# Mutating an antibody Fv against L-rhamnose mutarotase

The surface this antibody covers on a gammaproteobacterial L-rhamnose mutarotase is mostly helical. Several acidic side chains lie beside a hydrophobic patch, with a few basic residues nearby.

Target sequence: MKSWALTIELRNQKAVDIYREMHVNQIPEIHAGDGALAKIGVKTMQIFFMKPNMLFMYMETIDDFIPSREFTHALTLNPKVKEFDDYVHGELLQRVFMNDGPTEWAVMDKFYQFDARPDPVQY

Starting Fv: VH: EVQLVQSGAEVKKPGSSVKVSCKASGYTFTLHRTHWVRQAPGQGLEWIGEIAPLLGETKYNQKFKDRATLTVDKSTSTAYMELSSLRSEDTAVYYCARALVRPSKGVLDVWGQGTLVTVSS VL: DIQMTQSPSSVSASVGDRVTITCKASQSISDNLAWYQQKPGKSPKLLIYKVGNLQSGVPSRFSDSGSGTDFTLTISSLQPEDFATYFCQQYYSYPLTFGGGTKVEIK

Backbone model:
């Protein structure tokens, strides 16, 4: 199992409002247990907001997971997934400063791990 | 089928206003910007402006900023363009067009059939 | 405003000919260019955007090239249905602007 942290910006306050509303009204083609996220190997995902416009995503995935490859593959699974992704990246989101990577979300470097669970996981 | 169907031709007097409708079907109207472009007889294409339904954002060509008003009715998937203080040089076919979302919101991939507005005394 | 200058204004060609239309921007627009076809009495139809991206359903005989200020649309083997006026359009900055058009006539 791998863990990932990613970051991106929302373009303005109106984009913040719309983005949050779109996640309140979840699309089952993406967010259901058999939706696109689960199908590409995402085990869990949380998205955090920091004012005024920053998003941080944490996710845990299967071992054979490459964000650029898997997020691209997700767009082929259902037209509603592509429509959702096109809108958020086309209208609401923008790359953080210095993100030259292959994904719109900047993949962050993990440099510390602590795990006190009875069966610790090395990510 | 993705379609934009516009209201019928209009004949107007100078100084009046016109409001052209553009009914969208076959796609999620609120997730695309709608643009307005006009074409005078025998002339090229001129961009009037755009509207983003969910963001509530409008952008106008400076030439039209004081006379053009772009609106939407999200419940009927309909865009509107109103042009006031009409002059004879406003005689043109007026098009609505759907923009792509990516790679850019300035690429117009589906166009309405056009609405002829004739301004004459 | 970014001015788009098309040339030629018209061209007469035979079926099977290679036709090239040029479009020049008054400043760099990177690759932010679209091409449209308009037949008489019809609305414009998108052909190509972002240099090299053919719209679905557009025949492969249509291609474009360029970057910066100088762009070309090429029809590799002109067909009777290609009789139309062609427009370039920049979407690099507002306002969106179009070229003056090139009318392609079949001899």
């Amino acid at each position: 199992m791998k863990s990932w942290a990613l970051t991106i910006e929302l373009r303005n306050q109106k984009a913040v409002d719309i983005y949050r509303e779109m996640h309140v009204n979840q699309i089952p083609e993406i967010h259901a247990g058999d939706g696109a996220l689960a199908k590409i190997g995402v085990k869990t995902m949380q998205i955090f907001f920091m004012k005024p416009n920053m998003l941080f995503m944490y996710m845990e995935t299967i071992d054979d997971f490459i964000p650029s490859r898997e997020f691209t593959h997700a767009l082929t699974l259902n037209p509603k997934v592509k429509e959702f992704d096109d809108y958020v990246h086309g209208e609401l989101l923008q790359r953080v400063f210095m993100n030259d990577g292959p994904t719109e979300w900047a993949v962050m470097d993990k440099f510390y791990q602590f795990d006190a669970r009875p069966d610790p996981v090395q990510y | 089928e993705v379609q934009l169907v516009q209201s019928g031709a209009e004949v107007k007097k100078p100084g009046s206003s016109v409001k052209v409708s553009c009914k969208a079907s076959g796609y999620t109207f609120t997730l695309h910007r709608t643009h307005w472009v006009r074409q005078a007889p025998g002339q090229g294409l001129e961009w009037i402006g755009e509207i983003a339904p969910l963001l509530g954002e409008t952008k106008y060509n400076q030439k039209f900023k004081d006379r053009a008003t772009l609106t939407v009715d999200k419940s009927t998937s309909t865009a509107y363009m109103e042009l006031s203080s009409l002059r004879s040089e406003d005689t043109a076919v007026y098009y609505c067009a759907r923009a792509l979302v990516r790679p850019s919101k300035g690429v117009l991939d589906v166009w309405g059939q056009g609405t002829l507005v004739t301004v004459s005394s | 405003d970014i001015q788009m200058t098309q040339s030629p204004s018209s061209v007469s060609a035979s079926v099977g000919d290679r036709v090239t239309i040029t479009c020049k921007a008054s400043q760099s627009i990177s690759d932010n260019l679209a091409w449209y076809q308009q037949k008489p009495g019809k609305s414009p139809k998108l052909l190509i955007y972002k240099v090299g991206n053919l719209q679905s359903g557009v025949p492969s005989r249509f291609s474009d090239s360029g970057s910066g200020t100088d762009f070309t649309l090429t029809i590799s083997s002109l067909q009777p249905e290609d009789f139309a006026t062609y427009f370039c359009q920049q979407y690099y900055s507002y306002p969106l602007t179009f070229g003056g058009g090139t009318k392609v006539e079949i001899k």

Every structure and outcome here is a computed prediction, and none comes from a binding experiment. Antibody residues carry the label VH or VL and are numbered sequentially along each chain, not by an antibody scheme.

At the start, VH L31, L54 and L55 cover the patch around target I18 and Y87, while VH R33 and R102 pair with acids. Each candidate is made from the best design so far, called the template, and compared with it.

## Candidate 1: VH R33->Y

VH R33, in CDR-H1, forms a salt bridge with target E91. With tyrosine in its place, predicted binding is much weaker. The complex cannot be modelled reliably, so the new contacts are unknown, but losing the charge opposite E91 is a likely cause.

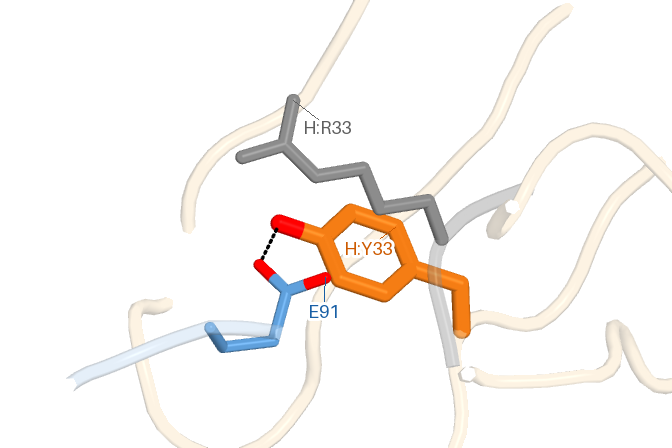
VH R33->Y beside target E91, with the old side chain in gray, the new one in orange and the target in blue. Throughout, dashed lines are the polar contacts of just the one model drawn; the text goes by what most predictions agree on, which may be fewer bonds.

## Candidate 2: VH L55->R / VH R102->Y

VH L55, in CDR-H2, lies against target K14, I18 and E91. VH R102, in CDR-H3, forms salt bridges with target D85 and E104 and touches D86, H89 and G90. The pair is predicted to weaken binding greatly, and no dependable placement emerges. Putting a charge near target K14 or removing one from the acids could each be responsible.

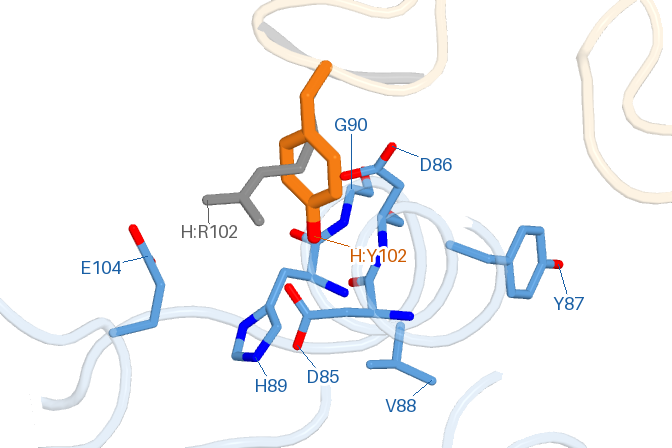
VH R102->Y, overlaid on the template's pose, near target D85, D86, H89, G90 and E104.

## Candidate 3: VH R33->F / VH L55->I

These mutations replace the arginine paired with target E91 and the leucine touching target K14, I18 and E91. Predicted binding is far weaker, and the binding geometry is uncertain. Phenylalanine cannot form a salt bridge, which fits the first candidate, though the differently branched isoleucine may also contribute.

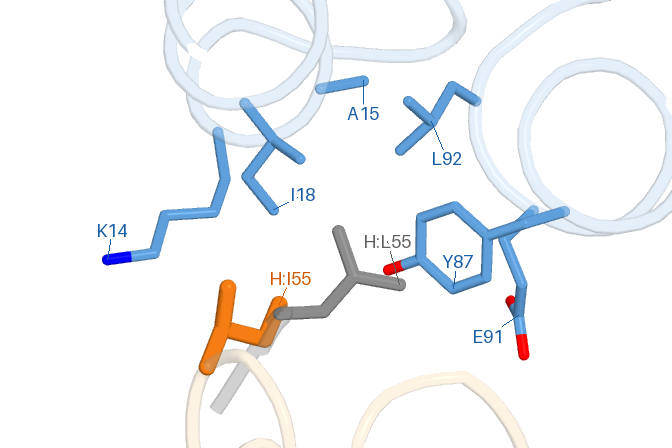
VH L55->I, overlaid on the template's pose, near target K14, I18, Y87 and E91.

## Candidate 4: VH R102->M

Here VH R102, the partner of target D85 and E104, changes alone. Methionine is predicted to weaken binding sharply, leaving no trustworthy model of the contacts. It is long and flexible but neutral, which suggests that this site needs arginine's charged tip as well as its reach.

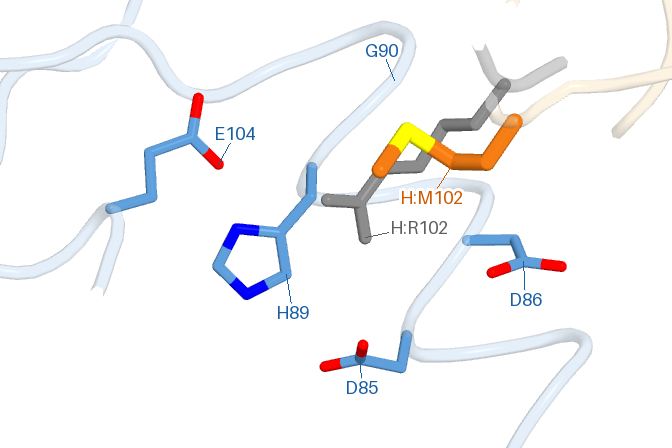
VH R102->M with target D85, D86, H89, G90 and E104.

## Candidate 5: VH T58->I / VL N32->D

Neither VH T58 in CDR-H2 nor VL N32 in CDR-L1 touches the target consistently. With both changed, predicted binding is stronger, and this candidate becomes the template. The new residues make no lasting contact either, so contacts do not explain the gain, and neither mutation can be credited alone.

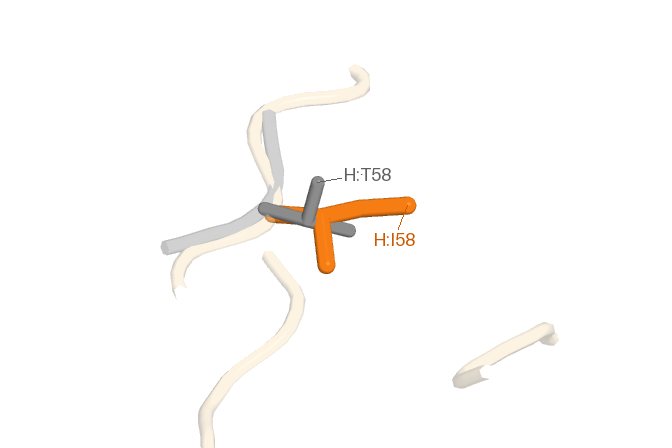
VH T58->I, with no target residue close enough to draw.

## Candidate 6: VH K105->H

In the template, VH K105 of CDR-H3 lies against target E91 and forms a salt bridge with it. It also hydrogen-bonds to the target G90 backbone and sits near the like-charged target R11. Histidine is predicted to weaken binding and is not kept.

VH H105 retains the backbone bond and the packing, but offers E91 a hydrogen bond instead of a salt bridge. VH R102 also loses contact with target H89. The attraction to E91 probably outweighs any repulsion from R11.

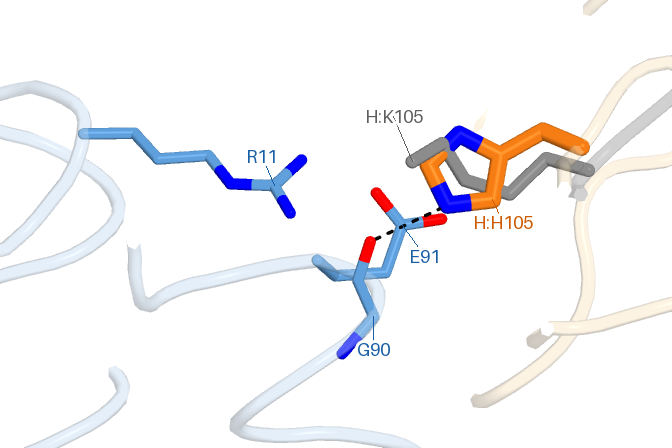
VH K105->H with target R11, G90 and E91.

## Candidate 7: VH H32->F

VH H32, in CDR-H1, has no persistent target contact. Phenylalanine is predicted to strengthen binding and joins the template. Its ring rests against target E83, and VH T28 gains a backbone hydrogen bond to that residue, although VH L55 loses contact with target K14. The ring plausibly covers the nonpolar stem of the glutamate and helps seat the loop.

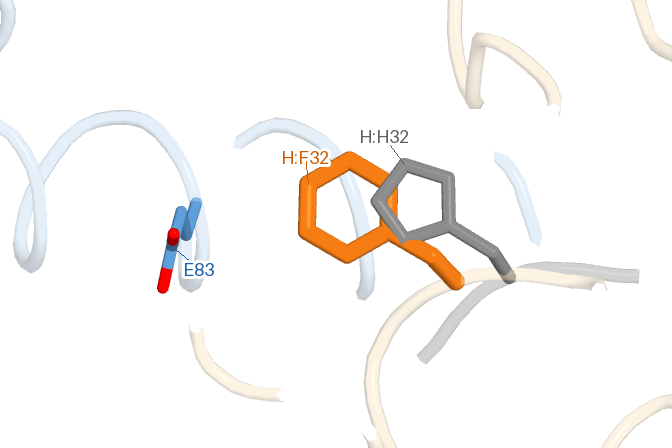
VH H32->F beside target E83.

## Candidate 8: VH L31->F

VH L31, in CDR-H1, contacts target E83 and Y87. Predicted binding is essentially unchanged with phenylalanine, so the template keeps leucine. The ring preserves those contacts and also reaches target M22 and F84. The patch seems to have room for it, but touching more residues brings no clear benefit.

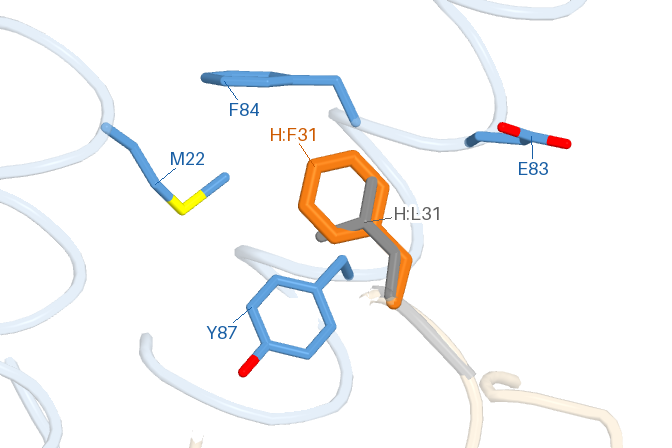
VH L31->F with target M22, E83, F84 and Y87.

## Candidate 9: VH P53->I

VH P53 sits in CDR-H2 without regularly touching the target. Isoleucine gives stronger predicted binding and is carried forward. It does not engage the target either, so the contacts offer no explanation. One possibility is that replacing proline lets the loop bearing VH L54 and L55 settle more comfortably.

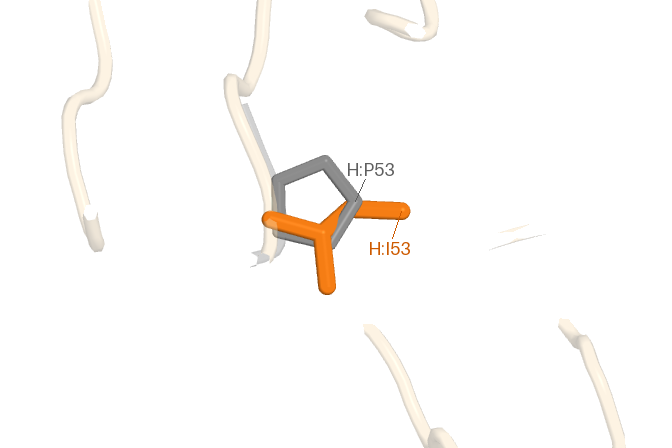
VH P53->I, with no target residue near enough to show.

## Candidate 10: VH Y27->K

VH Y27, in CDR-H1, only grazes target E83. With lysine, predicted binding is much weaker. The new residue finds no stable partner on the target, and E83 loses both its contact with VH F32 and its backbone bond with VH T28, which now leans against it. VH V101 shifts from target G90 to E91. These knock-on changes suggest that tyrosine supports the loop's shape.

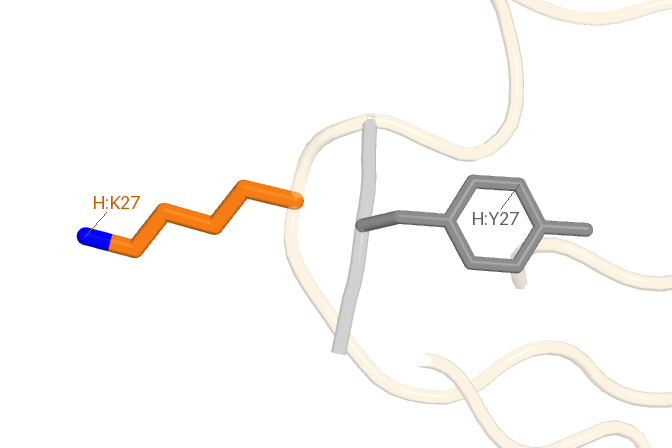
VH Y27->K, with the template overlaid on the new pose and no target residue close enough to draw.

## Candidate 11: VH R33->Y

The first mutation recurs on the current template, where VH R33 still pairs with target E91. Predicted binding is weaker, and arginine stays. Tyrosine touches E91 and hydrogen-bonds to it. Meanwhile, VH V101 loses target D86, and VH K105 moves away from target R11 and loses its bond to the G90 backbone. The setback is smaller on this template, but a neutral hydrogen bond appears unable to replace the salt bridge.

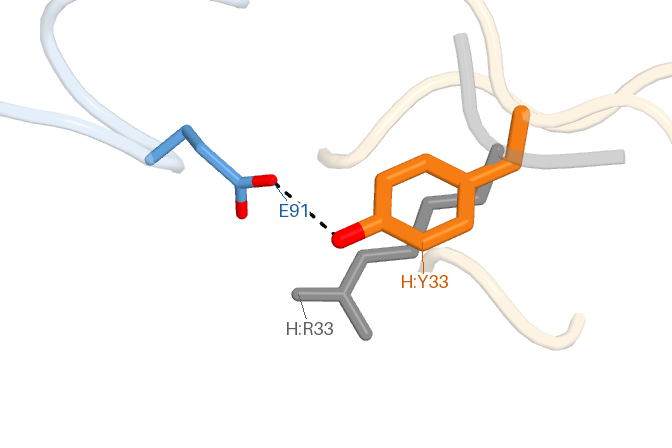
VH R33->Y beside target E91.

## Candidate 12: VH T30->F / VH G56->E

VH T30 in CDR-H1 brushes target Y87, while VH G56 in CDR-H2 has no regular contact. Together the mutations leave predicted binding about the same, and neither is kept. VH E56 forms a salt bridge with target K14, whereas VH F30 makes no lasting contact. Elsewhere, VH L31 gains target F84 and VH V101 loses target G90. The new bridge may be worth little, or the mutations may offset each other.

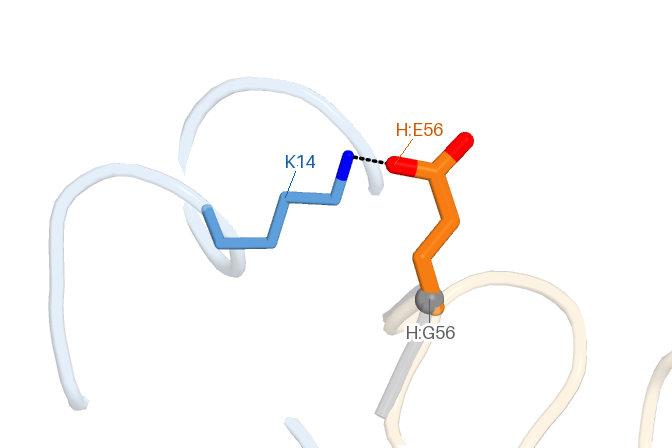
VH G56->E beside target K14.

## Candidate 13: VH Y27->S

Serine replaces the tyrosine that skims target E83. This is predicted to weaken binding greatly. VH S27 hydrogen-bonds to E83, but VH F32 loses its contact there. VH R102 also loses target G90, while VH V101 gains target E91. Both replacements at this position separate VH F32 from E83, which supports a structural role for the tyrosine ring.

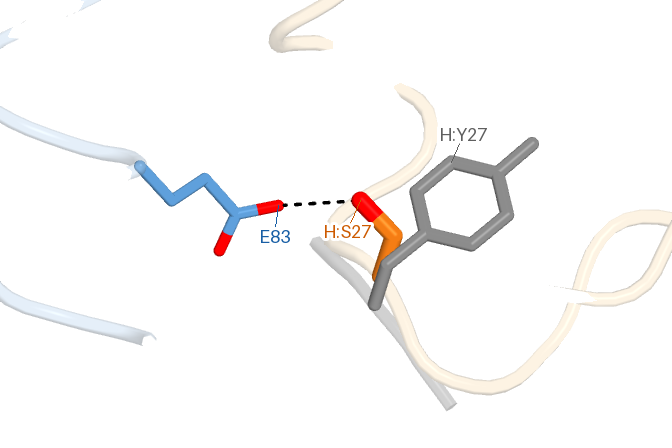
VH Y27->S beside target E83.

## Candidate 14: VH T28->Y

VH T28, in CDR-H1, holds target E83 through side-chain and backbone hydrogen bonds. Predicted binding is weaker with tyrosine, so threonine remains. VH Y28 keeps the backbone bond, touches target I27 and K80, and hydrogen-bonds to target E29. However, E83 loses the side-chain bond and its contact with VH L31. The added reach probably fails to repay the looser fit around E83.

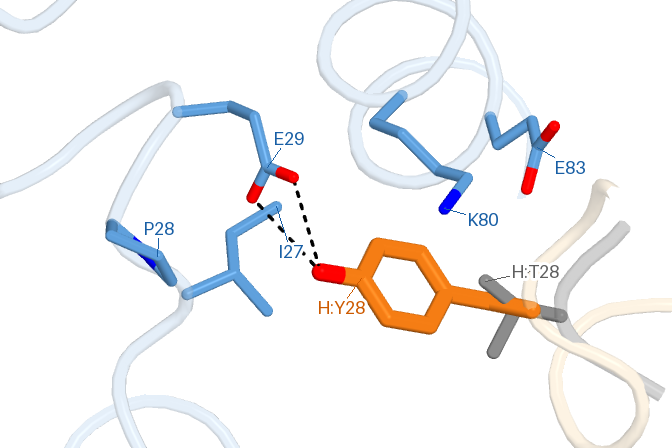
VH T28->Y with target I27, P28, E29, K80 and E83.

## The resulting design

The best design is candidate 9, which carries VH H32->F / VH P53->I / VH T58->I / VL N32->D. Its predicted binding is much stronger than that of the starting Fv, and its interface is modelled with confidence.

Final Fv: VH: EVQLVQSGAEVKKPGSSVKVSCKASGYTFTLFRTHWVRQAPGQGLEWIGEIAILLGEIKYNQKFKDRATLTVDKSTSTAYMELSSLRSEDTAVYYCARALVRPSKGVLDVWGQGTLVTVSS VL: DIQMTQSPSSVSASVGDRVTITCKASQSISDDLAWYQQKPGKSPKLLIYKVGNLQSGVPSRFSDSGSGTDFTLTISSLQPEDFATYFCQQYYSYPLTFGGGTKVEIK

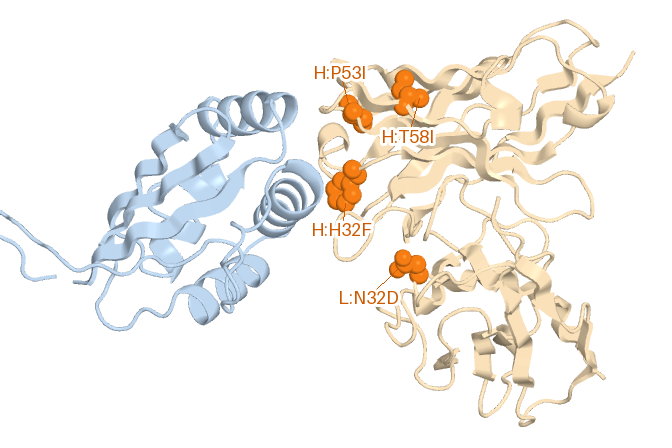
The whole final complex, with the target in pale blue, the Fv in pale orange and the side chains that differ from the start as orange spheres.

## What this target wants from a binder

The predictions favor long, positive side chains facing the acids: VH R102 at target D85 and E104, and VH R33 and K105 at target E91. Nonpolar side chains fill out the interface, with VH L31, L54 and L55 over target I18 and Y87, and VH V101 against target D86 and G90. Phenylalanine also fits at VH 31.

Around target E83, the favored arrangement is a small hydrogen-bonding VH T28 and an aromatic VH F32, apparently supported by VH Y27. Outside the direct contacts, the predictions favor VH I53 and, as a pair, VH I58 with VL D32.

They argue against removing the positive charges that face the acids, giving up the ring at VH 27, or trading the fit at target E83 for contacts farther away.